# Antibody swaps against ThiamineS protein

Target, ThiamineS protein from Dethiobacter alkaliphilus (residues unprefixed): MKVIRVFLHNFLDTYSGQGPETELEILDGWQVRDVLAAIGIEPEIIGVVLVNKKLADKDTEIKANDRVDLYPLFGGG

Starting antibody Fv (heavy chain H:, light chain L:, each numbered sequentially): VH: EVQLVESGGGLVQPGGSLRLSCAASGFTISDHKMHWVRQAPGKGLEWVAVIIAKIEYTAYADSVKGRFTISADTSKNTAYLQMNSLRAEDTAVYYCARLTISISSADAYWGQGTLVTVSS VL: DIQMTQSPSSLSASVGDRVTITCRASQDIYIKLAWYQQKPGKAPKLLIYSASSLQSGVPSRFSGSGSGTDFTLTISSLQPEDFATYYCQQHIGNILTFGQGTKVEIK

Here is the predicted structure of the unmutated complex.
């Protein structure tokens, strides 16, 4: 079983119906955009993606035990 | 040009099984969320299940968990609802739908529905 | 699960009336709420998405408002073709929940 941790920042926890941190089972070859689909967030509202605390994008491949941090595009301020 | 056509409805006895099909045209089914929604005669809409075939994601309403299975065959561009252990309360018109809501846009495409009657 | 409660269950109205239908979610759903119209023997038709955005091709007499838990559909001047059943529907994550429906009938 391949699992990742997903951190949903700002309003994303409410927007997705998840808590601010959730675990997600993944399949081989998943990208960040597949993570978004699985938790029900359209990619257009995401502004910053971090994978293992490094800047990434929605096409970045995800591996077991990765940490994914998601920040909304409209979180200005 | 987007079309969804349900088939496979009919009369079945309690405890029986039935498989519904949703043939899609005008788009690739694996690129979208596909839902089944049902409506009992004279009643409201009830969500049944969703599939995101590309990532093998499925989810079900509590009322059908363990009895119904949603699936897709991407080579036939078709989604399915396998219904087992049917009960009288499963009697409904079953719609398949491609439903996507975002902040800036929404797509809503529904089939014509197929009637399932569960009766002795 | 998120529960959606519509009010009223039915109403009678005349052509030209202003009609208001409410929908309450059991938890905060932000603006992830849609309104549908359904006529007998037909599939539902999307009217409003994201609480207040009018779907293309839908007459401007339809409007939606709200965020969080309380939402409203308004028909500013009821027309003969508007006699139908209306449903709200939440879309948090990948699951859906419909309200029980509001039947709008001719007086």
């Amino acid at each position: 079983m391949k699992v990742i941790r997903v951190f949903l920042h700002n309003f994303l926890d409410t927007y997705s119906g998840q808590g601010p941190e959730t675990e997600l089972e993944i399949l081989d070859g998943w990208q960040v955009r597949d993570v978004l689909a699985a938790i029900g967030i359209e990619p257009e509202i995401i502004g910053v993606v971090l994978v293992n605390k490094k800047l990434a994008d929605k096409d970045t491949e995800i591996k077991a035990n990765d940490r994914v941090d998601l920040y909304p595009l409209f979180g200005g301020g | 040009e987007v079309q969804l056509v349900e088939s496979g409805g009919g009369l079945v006895q309690p405890g029986g099984s039935l498989r519904l099909s949703c043939a899609a045209s005008g788009f690739t089914i694996s690129d979208h969320k596909m839902h089944w929604v049902r409506q009992a005669p004279g009643k409201g809409l009830e969500w049944v299940a969703v599939i995101i075939a590309k990532i093998e994601y499925t989810a079900y309403a509590d009322s059908v968990k363990g009895r119904f299975t949603i699936s897709a065959d991407t080579s036939k561009n078709t989604a399915y609802l396998q219904m087992n252990s049917l009960r009288a309360e499963d009697t409904a018109v079953y719609y398949c739908a491609r439903l996507t809501i975002s902040i800036s846009s929404a797509d809503a495409y529904w089939g014509q529905g197929t009637l399932v009657t569960v009766s002795s | 699960d998120i529960q959606m409660t519509q009010s009223p269950s039915s109403l009678s109205a005349s052509v030209g009336d202003r009609v208001t239908i409410t929908c309450r979610a059991s938890q905060d759903i932000y603006i992830k709420l849609a309104w549908y119209q359904q006529k007998p023997g037909k599939a539902p038709k999307l009217l409003i998405y994201s609480a207040s955005s009018l779907q293309s091709g839908v007459p401007s007499r339809f409007s939606g408002s709200g965020s969080g838990t309380d939402f409203t559909l308004t028909i500013s001047s009821l027309q003969p073709e508007d006699f139908a059943t209306y449903y709200c529907q939440q879309h948090i994550g990948n699951i859906l929940t419909f309200g029980q429906g509001t039947k709008v009938e001719i007086k």

Every structure and binding verdict here comes from computation rather than experiment.

## H:p.Lys54Arg + H:p.Tyr57Val + H:p.Ala108Asp

Problem: Can this design out-bind the starting antibody in prediction?

Solution: Yes, and it becomes the working design. In CDR-H2, H:Arg54 keeps the salt bridge to Asp34, and the smaller H:Val57 still rests against Ala38. Position H:108 has no lasting contact either way. New contacts in CDR-L1 may help: L:Tyr30 reaches Phe11, and L:Lys32 hydrogen-bonds to the Tyr15 backbone.

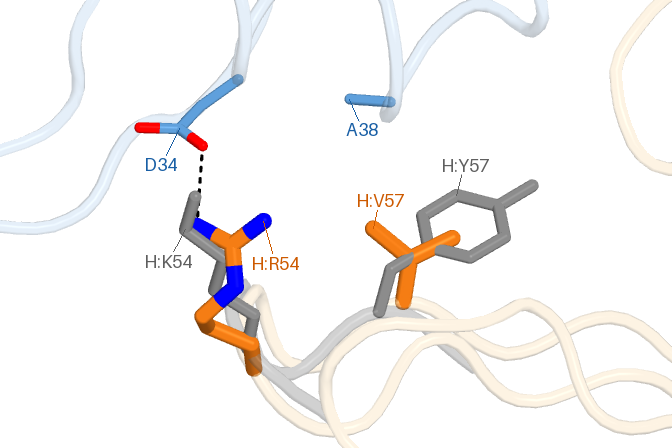
H:p.Tyr57Val and H:p.Lys54Arg beside Asp34 and Ala38, with old side chains gray, new ones orange and target residues blue. In every panel, a dashed line is a polar contact in that particular model; the description keeps to bonds found in a majority of the models.

## H:p.Ile55Val + H:p.Val57Ala + L:p.Asp28Asn

Problem: What do these swaps do to predicted affinity?

Solution: They lower it sharply. H:Val55 keeps Trp30, Asp34 and Ala38 but loses Ala37, H:Ala57 lets go of Ala38, and L:Asn28 leaves Thr14. Shorter CDR-H2 side chains probably cover the target's helix less well, despite a new salt bridge from L:Lys32 to Glu42.

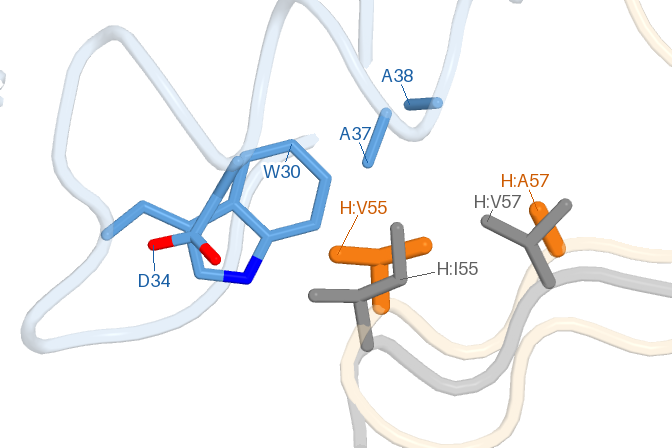
H:p.Ile55Val and H:p.Val57Ala beside Trp30, Asp34, Ala37 and Ala38.

## H:p.Arg54Gly + H:p.Ile55Asn + H:p.Ser104Thr

Problem: Is this design a weaker or stronger predicted partner?

Solution: Much weaker, it appears. Glycine removes the Asp34 salt bridge. Polar H:Asn55 hydrogen-bonds to Asp34 but gives up Trp30, Ala37 and Ala38, probably a poor trade on this nonpolar patch. H:Thr104 loses a faint contact with Glu44.

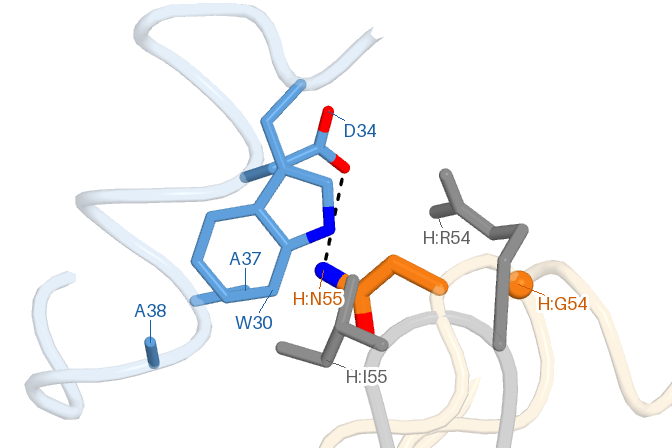
H:p.Ile55Asn and H:p.Arg54Gly beside Trp30, Asp34, Ala37 and Ala38.

## H:p.Arg54Lys + L:p.Gly93Ser + L:p.Asn94Ser

Problem: What binding outcome would you anticipate?

Solution: A steep predicted decline, with no reliable placement on the target. Lysine at H:54 paired with Asp34 originally, so suspicion falls on CDR-L3. Serine may be too short to copy the hydrogen bonds from L:Asn94 to the Ala37 and Ala38 backbone.

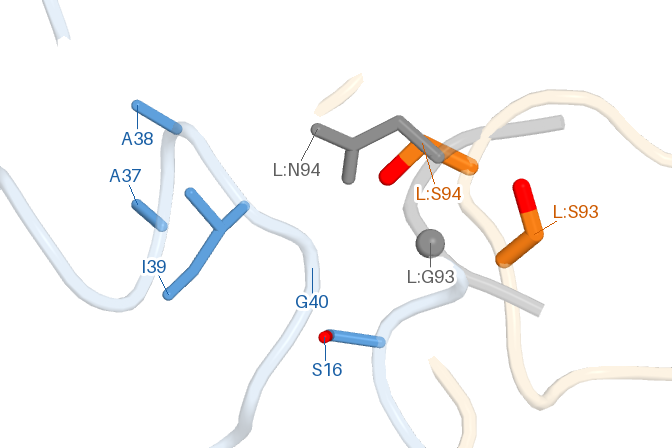
L:p.Asn94Ser and L:p.Gly93Ser, overlaid on the earlier pose near Ser16, Ala37, Ala38 and Gly40.

## H:p.Arg54Asn + L:p.Ile92Tyr

Problem: Can this pair out-bind the working design in prediction?

Solution: No, it falls far short, and its position is uncertain. Neutral asparagine cannot form the Asp34 salt bridge. Tyrosine may also crowd CDR-L3, where L:Ile92 only grazes Thr14 through Gly17.

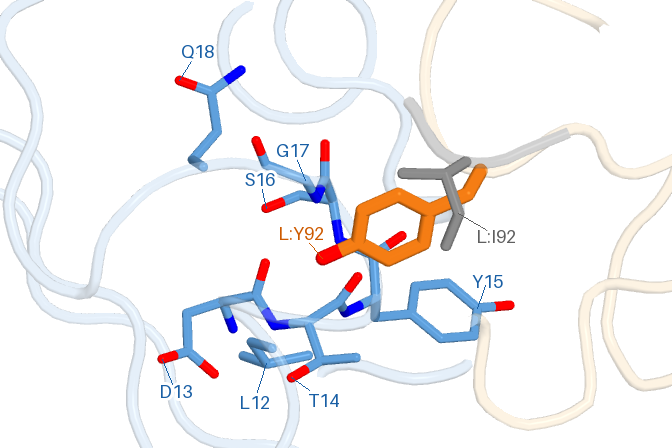
L:p.Ile92Tyr, overlaid on the earlier pose near Thr14, Tyr15, Ser16 and Gly17.

## H:p.Ser102Trp + L:p.Asp28Tyr + L:p.Ile92Tyr

Problem: What do these aromatics do to modelled affinity?

Solution: They lower it greatly, leaving no dependable pose. In the working design, H:Ser102 of CDR-H3 touches Glu42 and hydrogen-bonds to Glu44, while L:Asp28 and L:Ile92 lie near Thr14. Large rings may not fit these sites.

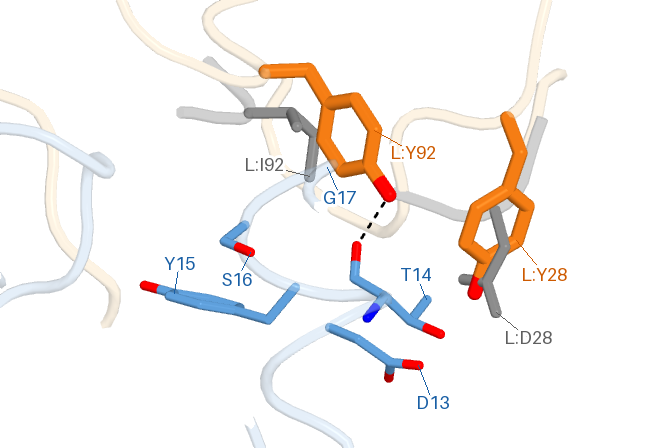
L:p.Ile92Tyr and L:p.Asp28Tyr near Thr14, Tyr15 and Ser16.

## H:p.Lys33Tyr + H:p.Val57Ile

Problem: Is this a weaker or stronger partner in the model?

Solution: Far weaker, with no settled arrangement. H:Lys33 of CDR-H1 only skims Gly40, and H:57 has already accommodated both tyrosine and valine against Ala38. The contacts do not explain the drop.

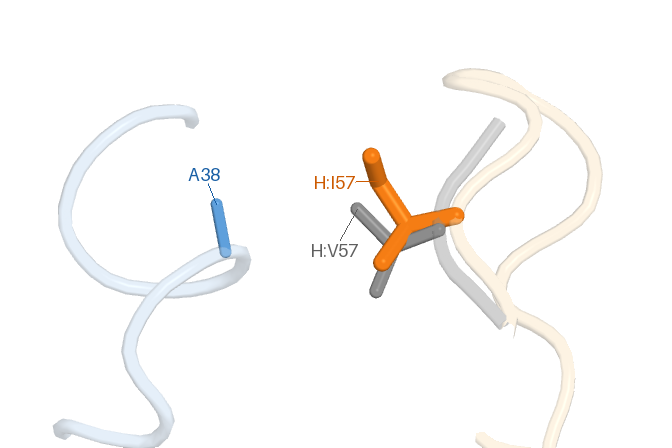
H:p.Val57Ile, overlaid on the earlier pose beside Ala38.

## H:p.Glu56Tyr + H:p.Ser104Arg + L:p.Gly93Ser

Problem: What would you expect for binding?

Solution: A large predicted decline, without a trustworthy pose. The swaps replace H:Glu56, which lies against Leu27, and enlarge two residues at the interface's edge, H:Ser104 near Glu44 and L:Gly93 near Ser16 and Gly40. Crowding is plausible but unproven.

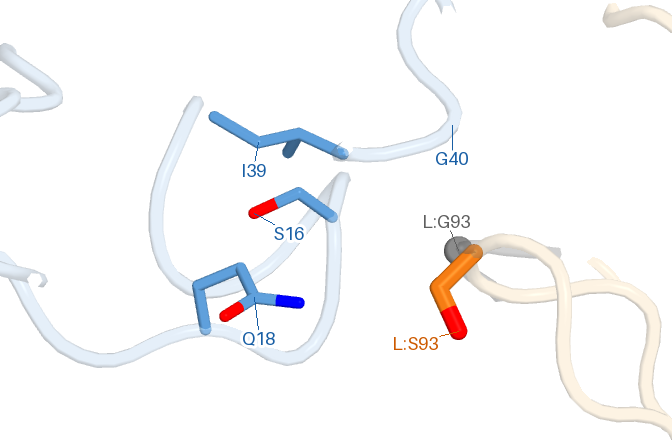
L:p.Gly93Ser near Ser16, Gln18, Ile39 and Gly40.

## H:p.Ser102Gly + L:p.Tyr30His

Problem: Is this design predicted to out-bind the working design?

Solution: Yes, and both swaps carry forward. L:His30 keeps a ring against Phe11 and Tyr15 and adds hydrogen bonds to Thr14 and the Tyr15 backbone. H:Gly102 gives up serine's contacts, but H:Ile103 now meets Glu42. L:Lys32 trades its Tyr15 backbone bond for a Glu42 salt bridge, and L:Ile92 settles against Ser16. Either swap could drive the gain.

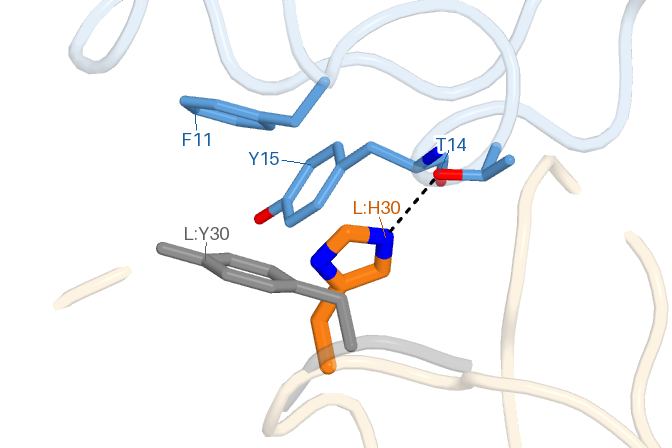
L:p.Tyr30His beside Phe11, Thr14 and Tyr15.

## H:p.Ile52Met + L:p.His30Ile + L:p.Gly93Thr

Problem: What happens to computed affinity?

Solution: It drops heavily, and the binding geometry is unresolved. Isoleucine offers neither the ring nor the hydrogen-bonding nitrogens of L:His30, a likely cost at Thr14 and Tyr15. H:Ile52, near Ala37, and L:Gly93 make only marginal contacts beforehand.

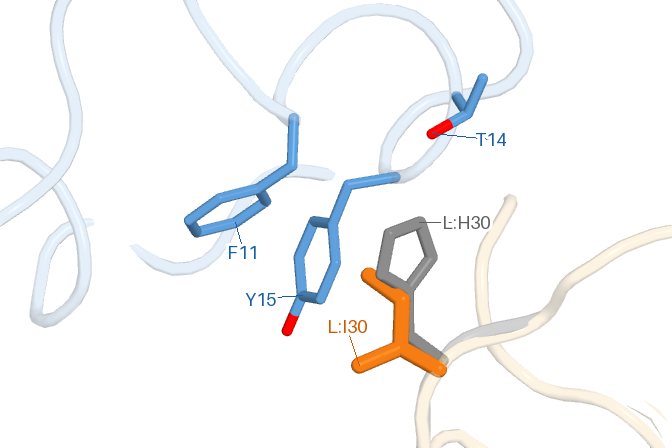
L:p.His30Ile, overlaid on the earlier pose beside Phe11, Thr14 and Tyr15.

## H:p.Ile103Thr + L:p.Ile92Arg + L:p.Gly93Arg

Problem: Is this design predicted to be a weaker or stronger partner?

Solution: Much weaker, and it docks differently. H:Thr103 merely brushes Glu44, where isoleucine covered Glu42, Glu44 and Ile45. L:Arg93 touches Asp57 and pairs with Asp59, but L:Arg92 leaves Tyr15 and Ser16 for a probably repulsive spot near Arg33.

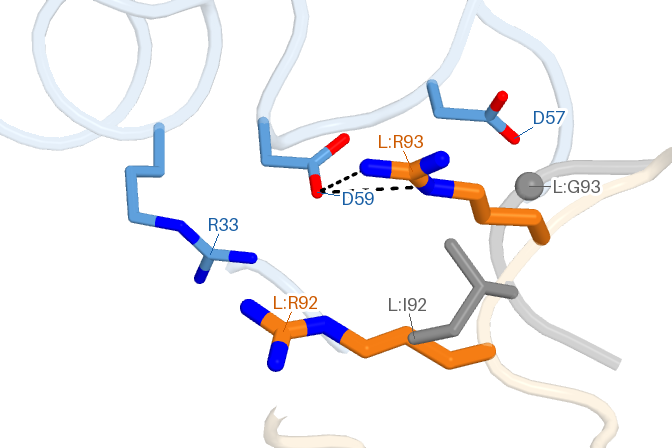
L:p.Ile92Arg and L:p.Gly93Arg near Arg33, Asp57 and Asp59, with the old binder overlaid on the new pose.

## L:p.His30Pro + L:p.Gly93Ser

Problem: What would you anticipate from this pair?

Solution: A major decline in predicted binding, with no credible placement. Proline cannot reproduce histidine's bonds to Thr14 and Tyr15 and may distort CDR-L1. Serine may also restrict CDR-L3, where glycine allows unusual backbone angles.

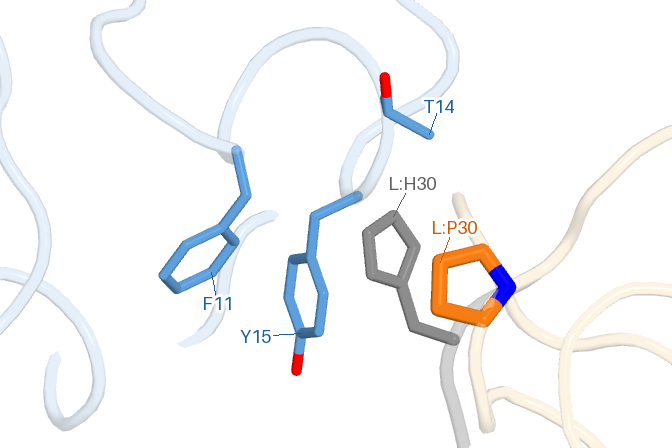
L:p.His30Pro beside Phe11, Thr14 and Tyr15.

## L:p.Lys32Tyr + L:p.Gly93Ala + L:p.Asn94Phe

Problem: Can these swaps beat the working design's predicted binding?

Solution: No, they fall far short, and the pose is doubtful. Tyrosine lacks the charge with which L:Lys32 engages Glu42 and the Gly40 backbone. Phenylalanine's ring cannot replace the hydrogen bonds of L:Asn94, and alanine may stiffen that loop.

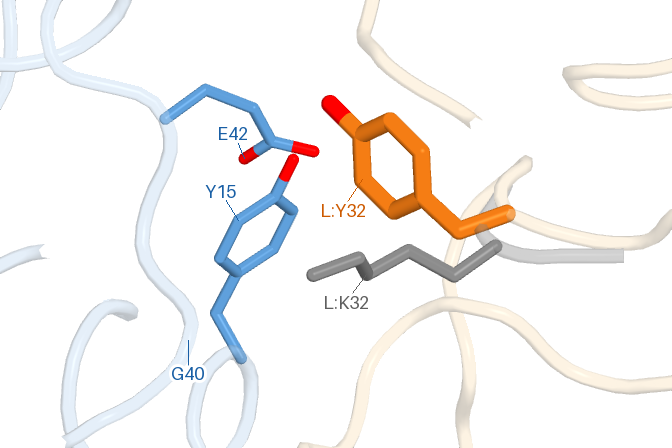
L:p.Lys32Tyr, overlaid on the earlier pose beside Tyr15, Gly40 and Glu42.

## H:p.Ile55Ala + L:p.His30Met + L:p.Ile92Trp

Problem: What do these swaps do to expected affinity?

Solution: They cut it severely, and no convincing complex emerges. Alanine is probably too small to span Trp30, Asp34, Ala37 and Ala38. Methionine lacks histidine's polar ring, and tryptophan may overfill the space beside Tyr15 and Ser16.

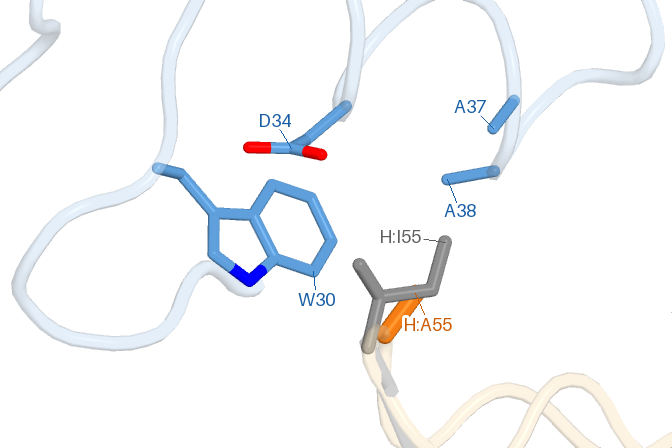
H:p.Ile55Ala, overlaid on the earlier pose beside Trp30, Asp34, Ala37 and Ala38.

## H:p.Ile55Leu + H:p.Thr100Asp + H:p.Ile101Leu

Problem: Is this a weaker or stronger computed partner?

Solution: Stronger, it appears, and all three swaps are kept. H:Leu55 preserves isoleucine's nonpolar bulk against Trp30, Asp34, Ala37 and Ala38. In CDR-H3, position H:100 still has no stable contact, and H:101 still only grazes Glu42. These unchanged contacts leave the gain unexplained.

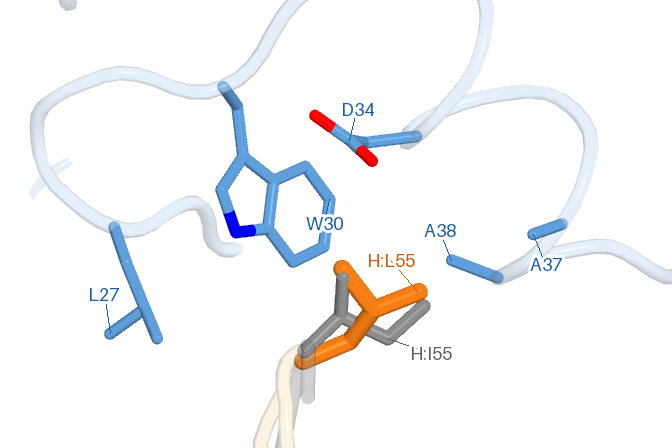
H:p.Ile55Leu beside Leu27, Trp30, Asp34, Ala37 and Ala38.

## What the target favors

The last design is the best overall, with a confidently modelled interface and far better predicted binding than the start.

Final sequence: VH: EVQLVESGGGLVQPGGSLRLSCAASGFTISDHKMHWVRQAPGKGLEWVAVIIARLEVTAYADSVKGRFTISADTSKNTAYLQMNSLRAEDTAVYYCARLDLGISSADDYWGQGTLVTVSS VL: DIQMTQSPSSLSASVGDRVTITCRASQDIHIKLAWYQQKPGKAPKLLIYSASSLQSGVPSRFSGSGSGTDFTLTISSLQPEDFATYYCQQHIGNILTFGQGTKVEIK

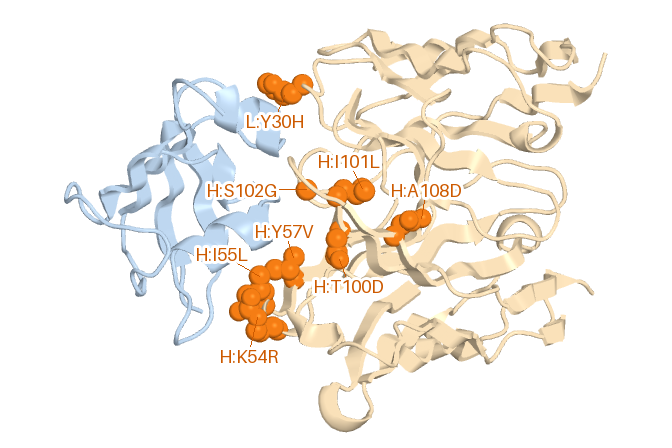
The final complex, with the target pale blue, the binder pale orange and side chains differing from the start as orange spheres.

On the heavy chain, the predictions favor a positive charge at H:54 for Asp34, and leucine or isoleucine at H:55 for Trp30, Ala37 and Ala38. H:Glu56 against Leu27, H:Val57 against Ala38 and a hydrophobic H:Ile103 against Glu42 and Ile45 complete that side.

On the light chain, they favor a polar ring at L:30 for Phe11, Thr14 and Tyr15, and lysine at L:32 for Gly40 and Glu42. They also favor isoleucine at L:92 for Tyr15 and Ser16, and asparagine at L:94 for the Ala37 and Ala38 backbone.

They disfavor shrinking H:55, neutralizing H:54 or L:32, removing the L:30 ring, enlarging L:92 and replacing L:Gly93. Every swap comes with others, so each preference remains an inference.